Q: The target is the cobalamin biosynthesis protein from Bacillales, possibly one domain of it, and the binder is a nanobody. Every structure and every binding outcome discussed here is computed, not measured.
Target sequence: MTTWNLSETKHHVLICNGSSCMRKGGEEATQAFRDEITKLDLDSTIHTTRTRCNGRCKDACVAIVYPEGTWYKGLTPELSREIVQQHLVKGEIVEEAVIYQYENNSFTPPVNSKSIKGIEKPVKENV
Starting nanobody, the first lead: EVQLVESGGGLVQAGGSLRLSCVASGISYPLLNVAWYRQPPGNERDWVATIIGKTLFYADSVKGRFTVSRDNAKNTLYLQMNSLEPEDTATYYCWDMSRKIWGQGTLVTVSS

Here is the predicted structure of the unmutated complex.
């Protein structure tokens, strides 16, 4: 049982470990993410959390990077290392793997994105 | 409003040194993930160096010659550039990745 001090954390990465993502190699992708962070001596500044399903299962495996609010799809060990090296170290988003970016007060897909639109959320009526 | 302002650029002969500053204003929390980039004339922007916490990363082309530091009390990021070469000629920018803000840039010209 561990309670981490997160005061030095500069990035928080949520890695989907829901059923669909785990069937698509989520464990290997999670381990590659964490190994690369340790290799680069970033454990004190990048915190990773294993989550349950994030509601984008057709994009499995999914990762989300804060504070930017960037959602990535198709996580593999190679993409995990690339996100650490490019996005987290250089600030260069791995654009071809992005589902959503947080821009203009909203989460929006990149221009000309081939991302799956997904099911529309229901709108409540007077009840 | 958050602004980043670079300064310290200028003309220097090869082998010389310059120290660039990037001062942040209007911020409500410290600079978290900050990098130096440069854009050579007529070329794309290239990554130079990053400071994350106390961990430093450098592009291979500048390793051993450039040093990044920061002063959180002054909201300032520094780039010390030594042993400058003509290939280092570029406009240098600081980049706050968390806030997605670029500075205006400062021109460095290294003459042979």
């Amino acid at each position: 049982m561990t309670t981490w001090n997160l005061s030095e954390t500069k990035h928080h990465v949520l890695i989907c470990n829901g059923s669909s993502c785990m069937r698509k190699g989520g464990e290997e992708a999670t381990q590659a993410f964490r190994d690369e962070i340790t290799k680069l001596d970033l454990d004190s500044t990048i915190h990773t959390t294993r989550t349950r399903c994030n509601g984008r299962c057709k994009d499995a495996c999914v990762a989300i990077v804060y504070p930017e609010g960037t959602w990535y799809k198709g996580l593999t060990p190679e993409l995990s290392r690339e996100i650490v090296q490019q996005h987290l170290v250089k600030g260069e988003i791995v654009e071809e793997a992005v589902i959503y970016q947080y821009e203009n007060n909203s989460f929006t897909p990149p221009v000309n994105s081939k991302s799956i639109k997904g099911i529309e959320k229901p709108v409540k009526e007077n009840v | 409003e958050v602004q980043l302002v670079e300064s310290g650029g200028g003309l220097v002969q090869a082998g010389g040194s310059l120290r660039l500053s990037c001062v942040a204003s209007g911020i409500s929390y410290p600079l978290l993930n900050v990098a130096w980039y440069r854009q050579p004339p007529g070329n794309e922007r290239d990554w130079v160096a990053t400071i994350i916490g106390k961990t430093l990363f450098y592009a291979d082309s500048v390793k051993g010659r450039f040093t990044v530091s920061r002063d959180n009390a002054k909201n300032t990021l520094y780039l010390q550039m030594n042993s400058l070469e003509p290939e280092d000629t570029a406009t240098y920018y600081c980049w706050d990745m968390s806030r997605k803000i670029w500075g205006q840039g400062t021109l460095v010209t290294v003459s042979s």
Counting residues straight along each chain rather than by an antibody scheme, F57 of the binder sits in CDR2. Is F57→I predicted to help or hurt?

A: Neither; the mutant is predicted to be about level, so the current lead stays as it is. F57 lies against the target's L40, L42 and V89. I57 keeps L42 and V89 but loses L40, while the binder's W47 picks up V89 and its M97 picks up K90. Isoleucine is still greasy, which probably lets it stand in for phenylalanine here.

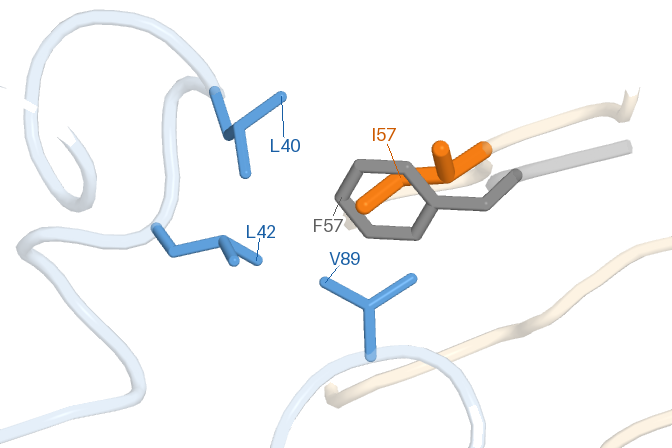
F57→I in close-up, with the old side chain gray, the new one orange, and the target's L40, L42 and V89 blue. Only one of the repeated predictions is pictured each time, with dashes for its possible hydrogen bonds; the discussion ignores those that don't recur across predictions.

Q: L32 is in CDR1. Does L32→V strengthen the predicted binding of the nanobody to the target?

A: No, predicted binding stays about the same, and the lead is unchanged. L32 rests against the target's K10, and V32 does too. The substitution trims a greasy side chain without changing its character, which likely explains the small effect.

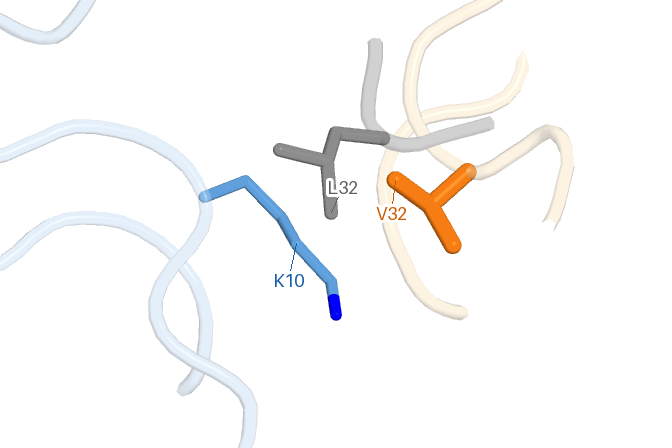
L32→V beside the target's K10.

Q: T55 is in CDR2. Would the T55→K mutant be expected to outcompete the current lead for the target?

A: Plausibly not; the two look evenly matched in the predictions, and T55 is kept. The threonine side chain hydrogen-bonds to the backbone of the target's D41 and touches L42. K55 still touches L42 and gives up that hydrogen bond for a salt bridge with D41. One polar link to D41 seems to replace another, with no net gain.

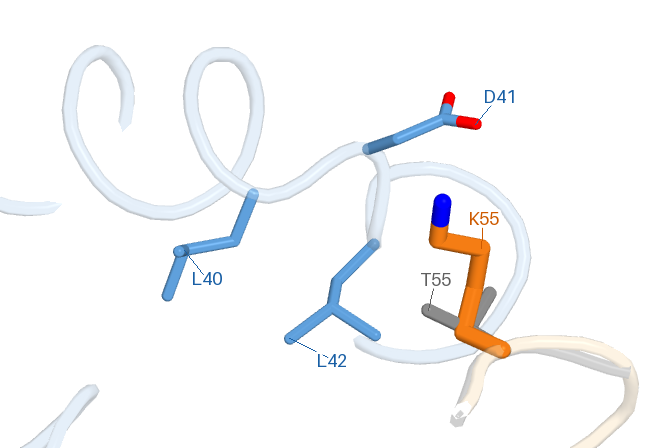
T55→K with the target's L40, D41 and L42.

Q: Take S28→F + S98→A together, the first in CDR1 and the second in CDR3. Is predicted binding preserved, improved, or reduced?

A: Improved, by a plain margin in the predictions, so both substitutions join the current lead. The contacts don't explain it well. Neither S28 nor F28 holds a steady contact with the target, and residue 98 only grazes the target's P67 before and after. The one gain is the binder's M97 reaching K90. Since the two changes came together, neither can be credited alone.

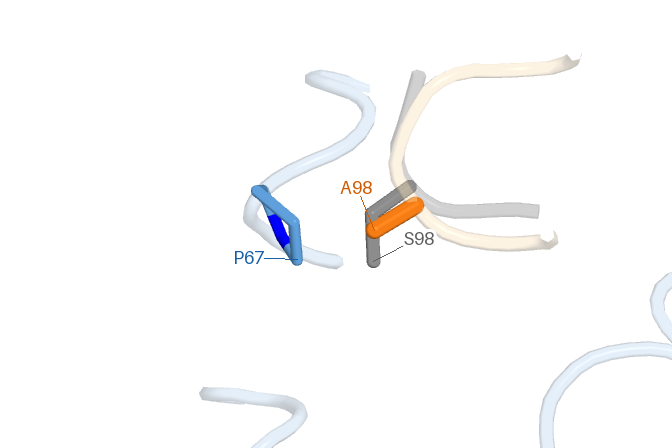
S98→A near the target's P67.

Q: M97 is in CDR3. Is complex formation with the target predicted to be favoured or disfavoured by M97→S?

A: Favoured, plainly so in the predictions, and S97 enters the current lead. M97 lies against the target's K90 and G91. S97 keeps G91, drops K90 and gains a hydrogen bond to E68. Elsewhere, N33 gains a hydrogen bond to the backbone of K10, while K100 loses its contact with E68. A small polar side chain probably suits this spot beside E68 better than a long greasy one.

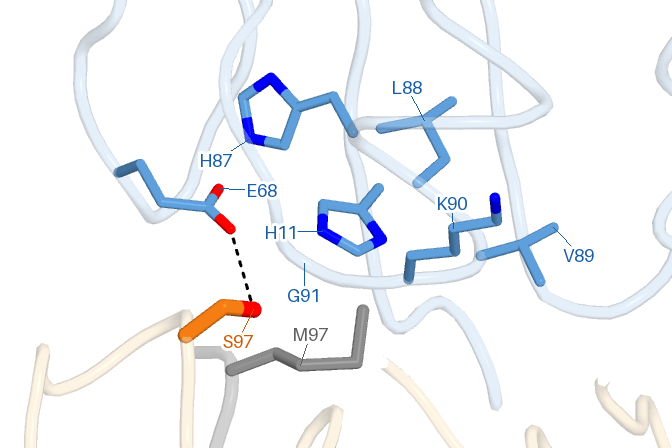
M97→S with the target's H11, E68, H87, L88, V89, K90 and G91.

Q: N33 is in CDR1. Is N33→E predicted to help or hurt?

A: It hurts, plainly, according to the predictions, so N33 stays. In the current lead, the asparagine side chain hydrogen-bonds to the backbone of the target's K10. E33 turns to H11 instead, touching it and hydrogen-bonding to it, and the neighbouring L32 loses its contact with K10. The new H11 contacts apparently don't repay what is lost at K10.

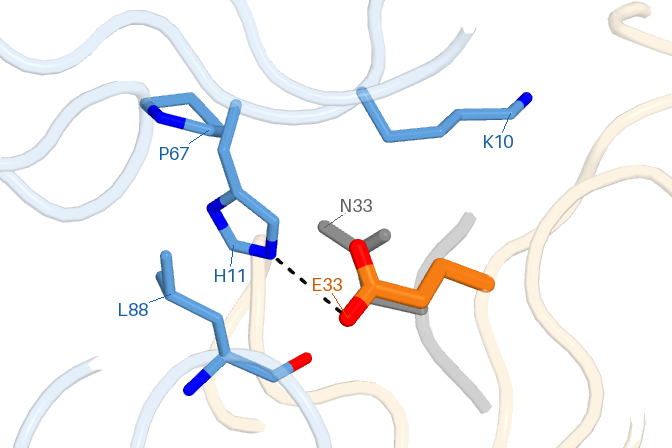
N33→E with the target's K10, H11, P67 and L88.

Q: Back to position 57. Does F57→Y strengthen predicted binding to the target?

A: No, binding is predicted to get much weaker, and F57 is kept. Y57 hydrogen-bonds to the backbone of the target's L40 and still lies against L42 and V89, but it no longer packs against L40. The binder's T55 also loses L42. Tyrosine is close to phenylalanine in shape, so the likely cost is a polar hydroxyl placed among greasy target residues.

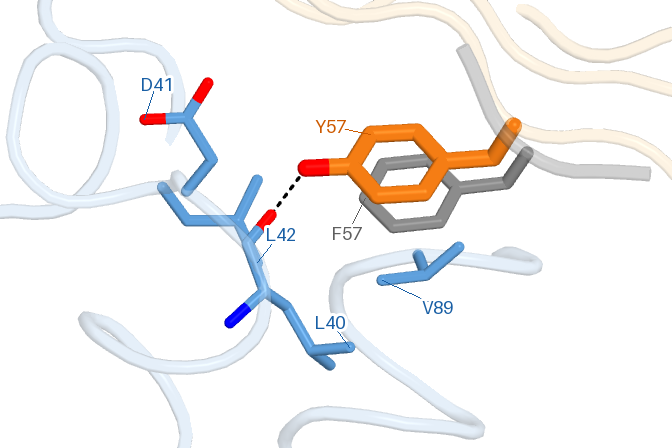
F57→Y with the target's L40, D41, L42 and V89.

Q: In CDR1 again, would the L32→D mutant be expected to outcompete the current lead?

A: Yes, plausibly it would, by a plain predicted margin, and D32 is carried forward. L32 only rests against the target's K10, whereas D32 forms a salt bridge with it. D32 also sits near E8, a like charge that should count against it. N33 and I52 now touch K10, and A98 settles against P67, though N33 gives up its hydrogen bond to the K10 backbone. Pairing opposite charges at K10 probably outweighs the strain with E8.

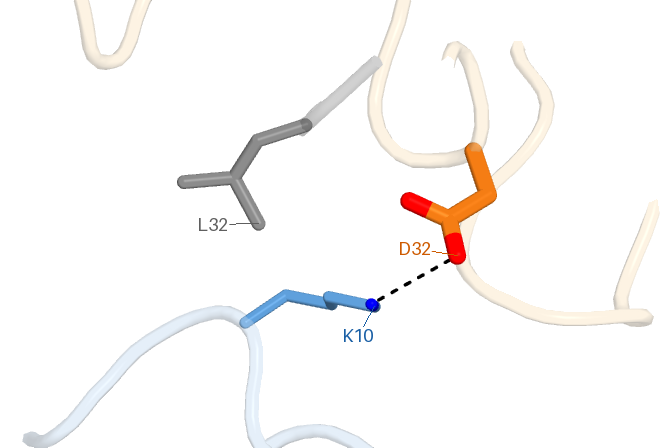
L32→D beside the target's K10, with the old binder laid onto the new pose.

Q: Is predicted binding preserved, improved, or reduced following F57→G?

A: Reduced, and by a large predicted margin, so F57 remains. Glycine has no side chain, and the contacts with the target's L40, L42 and V89 all vanish. I52 also loses L42, and A98 loses P67. D32 and K100 gain contacts with K10 and E68, but these evidently don't make up for the missing greasy side chain.

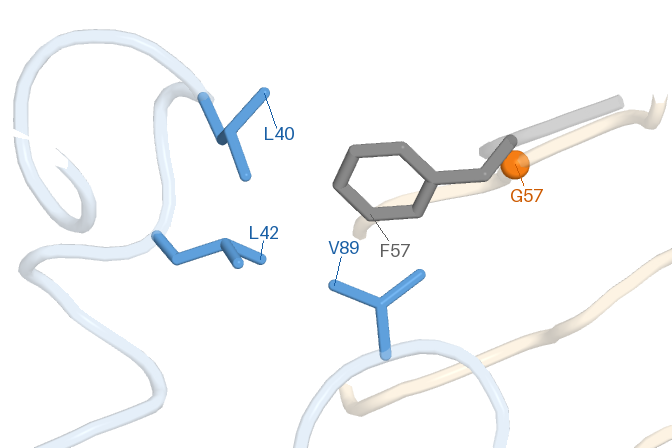
F57→G with the target's L40, L42 and V89.

Q: Now a pair, F57→I + S97→E, in CDR2 and CDR3. Is complex formation predicted to be favoured or disfavoured?

A: Disfavoured, strongly so in the predictions, and neither change is kept. I57 again holds L42 and V89 but not L40. S97 touches the target's G91, whereas E97 moves to H11 and lies close to E68, a like charge. W95 loses its hydrogen bond to the backbone of G91. F57→I alone looked neutral on an earlier lead, so suspicion falls on E97 and its repulsion from E68, but this pair cannot prove it.

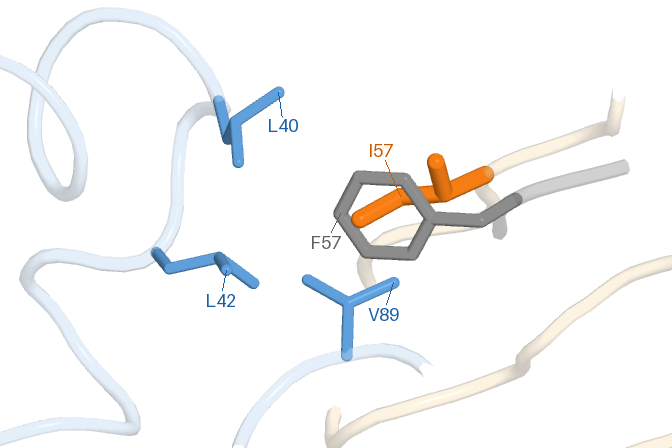
F57→I, from the pair F57→I + S97→E, with the target's L40, L42 and V89.

Q: Is S97→L by itself predicted to help or hurt?

A: It hurts, plainly, in the predictions, so S97 stays. L97 still touches the target's G91. The losses are next door: W95 drops its hydrogen bond to the G91 backbone, and K100 drops its own to the backbone of Y102. A bulkier side chain probably disturbs how the rest of CDR3 settles.

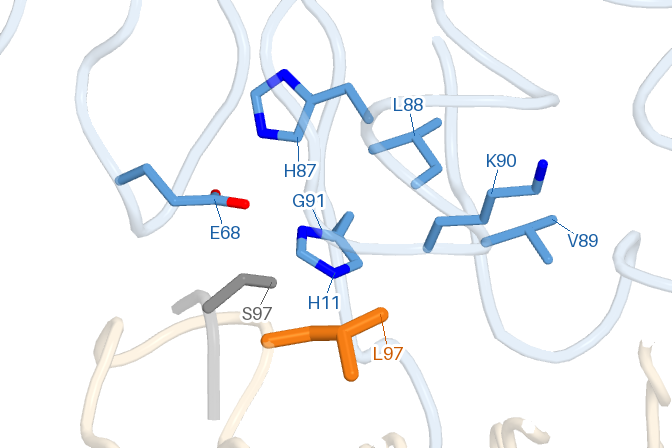
S97→L with the target's H11, E68, H87, L88, V89, K90 and G91.

Q: Does S97→R strengthen the predicted binding?

A: No, predicted binding gets plainly weaker, and serine is retained. R97 keeps G91 and its side chain adds hydrogen bonds to the backbones of the target's L88 and V89. Even so, W95 trades its hydrogen bond to the G91 backbone for simple contact, and I52 loses V89. Arginine's size may again be the trouble, costing more around it than its own bonds return.

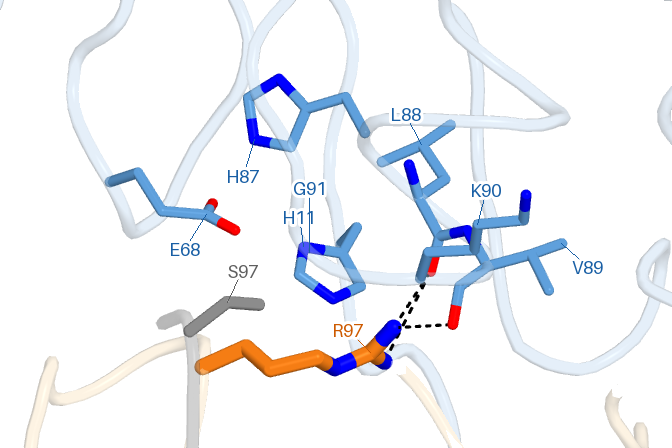
S97→R with the target's H11, E68, H87, L88, V89, K90 and G91.

Q: I52 is in CDR2. Would the I52→A mutant be expected to outcompete the current lead?

A: No, plausibly it would lose, by a plain predicted margin, so I52 stays. The isoleucine touches the target's K10, L42, T45 and V89. A52 is left just grazing L42 and T45, and T55 loses L42 as well. D32 gains contact with K10, but alanine is probably too small to fill the space.

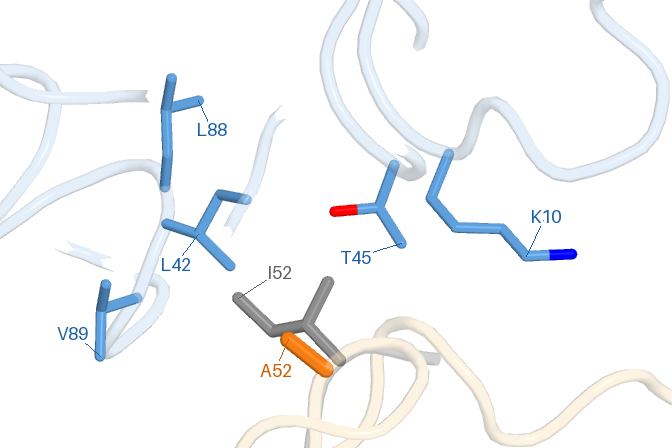
I52→A with the target's K10, L42, T45, L88 and V89.

Q: Consider T55→Q + A98→V, in CDR2 and CDR3. Is predicted binding preserved, improved, or reduced?

A: Preserved; the mutant is predicted to be about level, and the current lead keeps T55 and A98. T55 hydrogen-bonds to the backbone of the target's D41, while Q55 hydrogen-bonds to D41 and touches both D41 and L42. V98 stays against P67, as A98 did. N33 loses K10, and I52 loses L42 and T45. Gains and losses may simply cancel, though the pair hides what each change does.

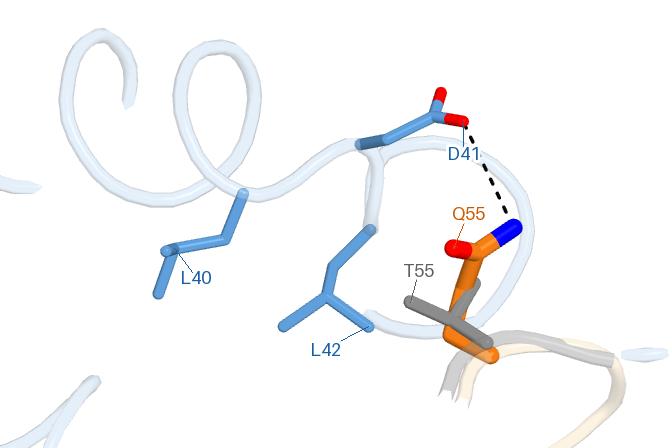
T55→Q with the target's L40, D41 and L42.

Q: Next, N33→D + T50→N, in CDR1 and CDR2. Is complex formation predicted to be favoured or disfavoured?

A: Disfavoured, by a large predicted margin, so neither is adopted. D33 keeps the hydrogen bond N33 makes to the target's H11 but loses contact with K10. N50 keeps the hydrogen bond to the backbone of V89 but no longer lies against that residue. Around them, I52 loses K10, T55 loses L42 and A98 loses P67. Lost contact probably matters more than the retained hydrogen bonds, but the two changes can't be separated.

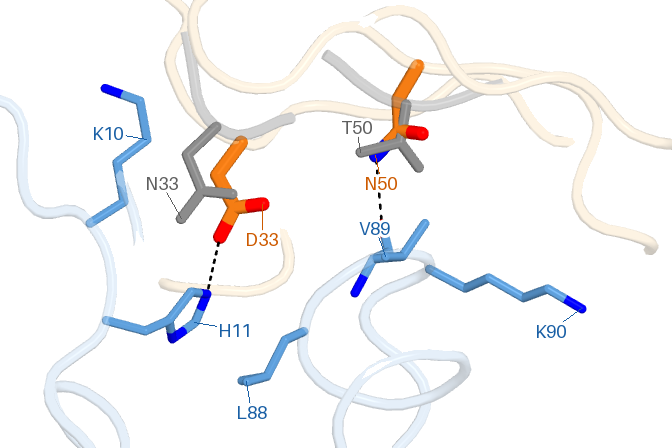
N33→D + T50→N with the target's K10, H11, L88, V89 and K90.

Q: Is S97→N predicted to help or hurt?

A: It hurts, and badly, in the predictions; S97 is kept. N97 leaves the target's G91 and hydrogen-bonds to H11 instead. K100 gains a salt bridge with E68, yet N33 loses K10, and I52 loses L42 and T45. Asparagine is polar like serine but larger, so size may be the problem, although the contacts don't fully account for so large a drop.

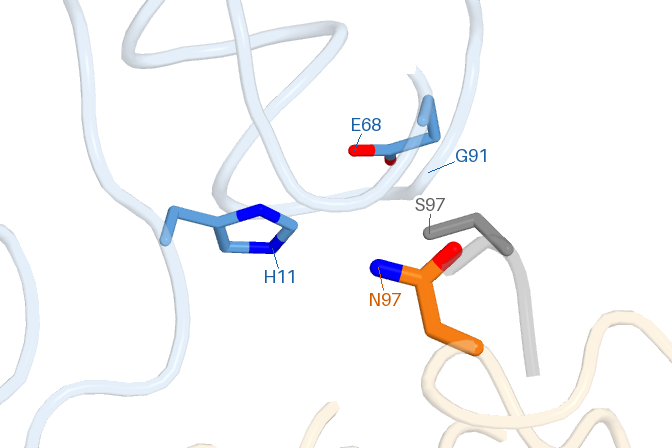
S97→N with the target's H11, E68 and G91.

Q: Does F57→W strengthen predicted binding?

A: No, binding is predicted to get far weaker, and F57 stays. W57 holds the target's L40 and V89 but loses L42. I52 loses V89, and T55 loses its hydrogen bond to the backbone of D41. Tryptophan is aromatic too, so its greater bulk is the likelier fault.

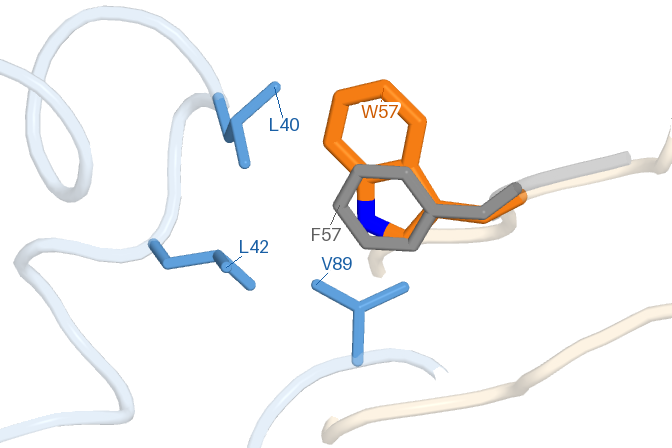
F57→W with the target's L40, L42 and V89.

Q: Would the T55→R + A98→E mutant, changed in CDR2 and CDR3, be expected to outcompete the current lead?

A: No, plausibly it would lose, by a plain predicted margin, and both original residues stay. R55 swaps the hydrogen bond to the backbone of the target's D41 for one to the backbone of L40, and touches D41 and L42. E98 keeps P67 and adds H11. Meanwhile N33 loses K10, and I52 loses L42 and V89. Those losses around the two sites may explain the result, but blame can't be divided between the substitutions.

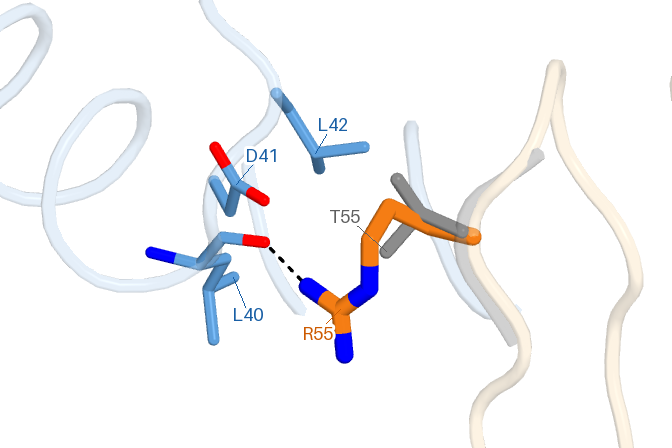
T55→R with the target's L40, D41 and L42.

Q: And D32→I + A98→R, in CDR1 and CDR3: is predicted binding preserved, improved, or reduced?

A: Reduced, plainly, in the predictions, so the current lead stands. D32 has a salt bridge with the target's K10, despite E8 nearby; I32 merely touches K10. R98 remains against P67. N33 loses both K10 and H11, and K100 loses its hydrogen bond to the backbone of Y102. Losing the charge pairing at K10 is a likely cause, but R98 may share the blame.

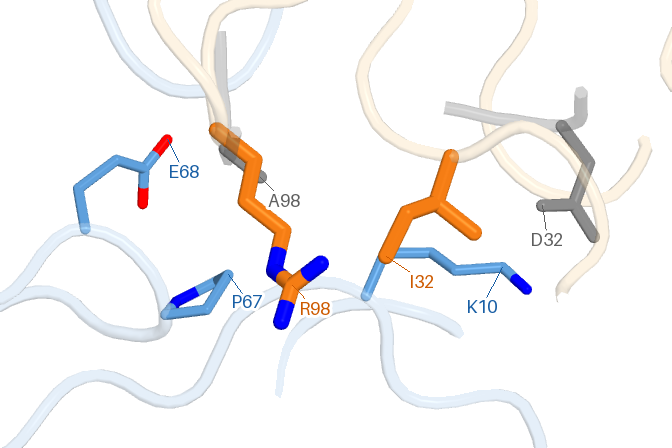
D32→I + A98→R with the target's K10, P67 and E68.

Q: Which design ends up as the best, and how does it compare with the start?

A: The best is the lead carrying S28→F, L32→D, M97→S and S98→A. It is predicted to be far better than the starting nanobody, with a confidently modelled interface.
Final nanobody: EVQLVESGGGLVQAGGSLRLSCVASGIFYPLDNVAWYRQPPGNERDWVATIIGKTLFYADSVKGRFTVSRDNAKNTLYLQMNSLEPEDTATYYCWDSARKIWGQGTLVTVSS

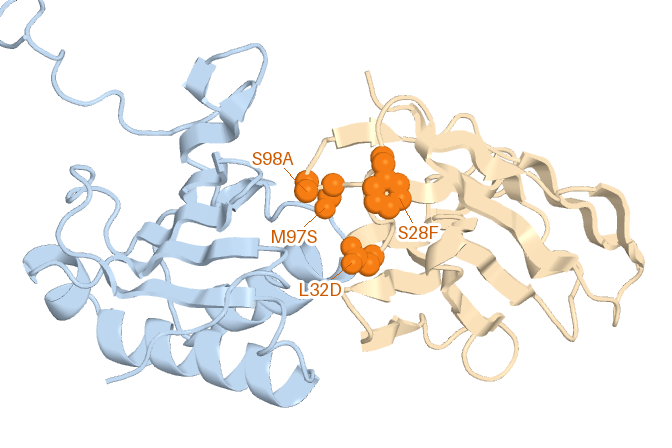
The whole final complex, with the target pale blue, the binder pale orange, and the side chains that differ from the start shown as orange spheres.

Q: So what does this target want from a binder?

A: The predictions favor a greasy CDR2 centred on F57, set against the target's L40, L42 and V89. Isoleucine matched it once alone; glycine, tyrosine and tryptophan all fell far behind. I52 beside it should stay large and greasy, since alanine lost ground.

At position 32, an acid facing K10 is favored over leucine, while valine merely equals leucine. Isoleucine's failure there fits, but it came with A98→R. N33 is best left alone: glutamate hurt by itself, and aspartate failed alongside T50→N, which also leaves T50 worth keeping, though less certainly.

Position 97 wants small serine next to G91. Methionine, leucine, arginine and asparagine, all larger, each did worse, and glutamate, close to E68, failed in a pair. W95's hydrogen bond to the G91 backbone is worth protecting, because it was lost in three of the failures at 97.

Position 98 seems to prefer something small and uncharged against P67, though it was only ever changed in pairs. Position 55 is forgiving: lysine alone and glutamine in a pair held level, while arginine lost in a pair. F28 came in with a winning pair but has no steady target contact, so its value is unclear. Y37, with hydrogen bonds to E92 and the K90 backbone, and W47, against K90, were never varied; keeping them is sensible but untested.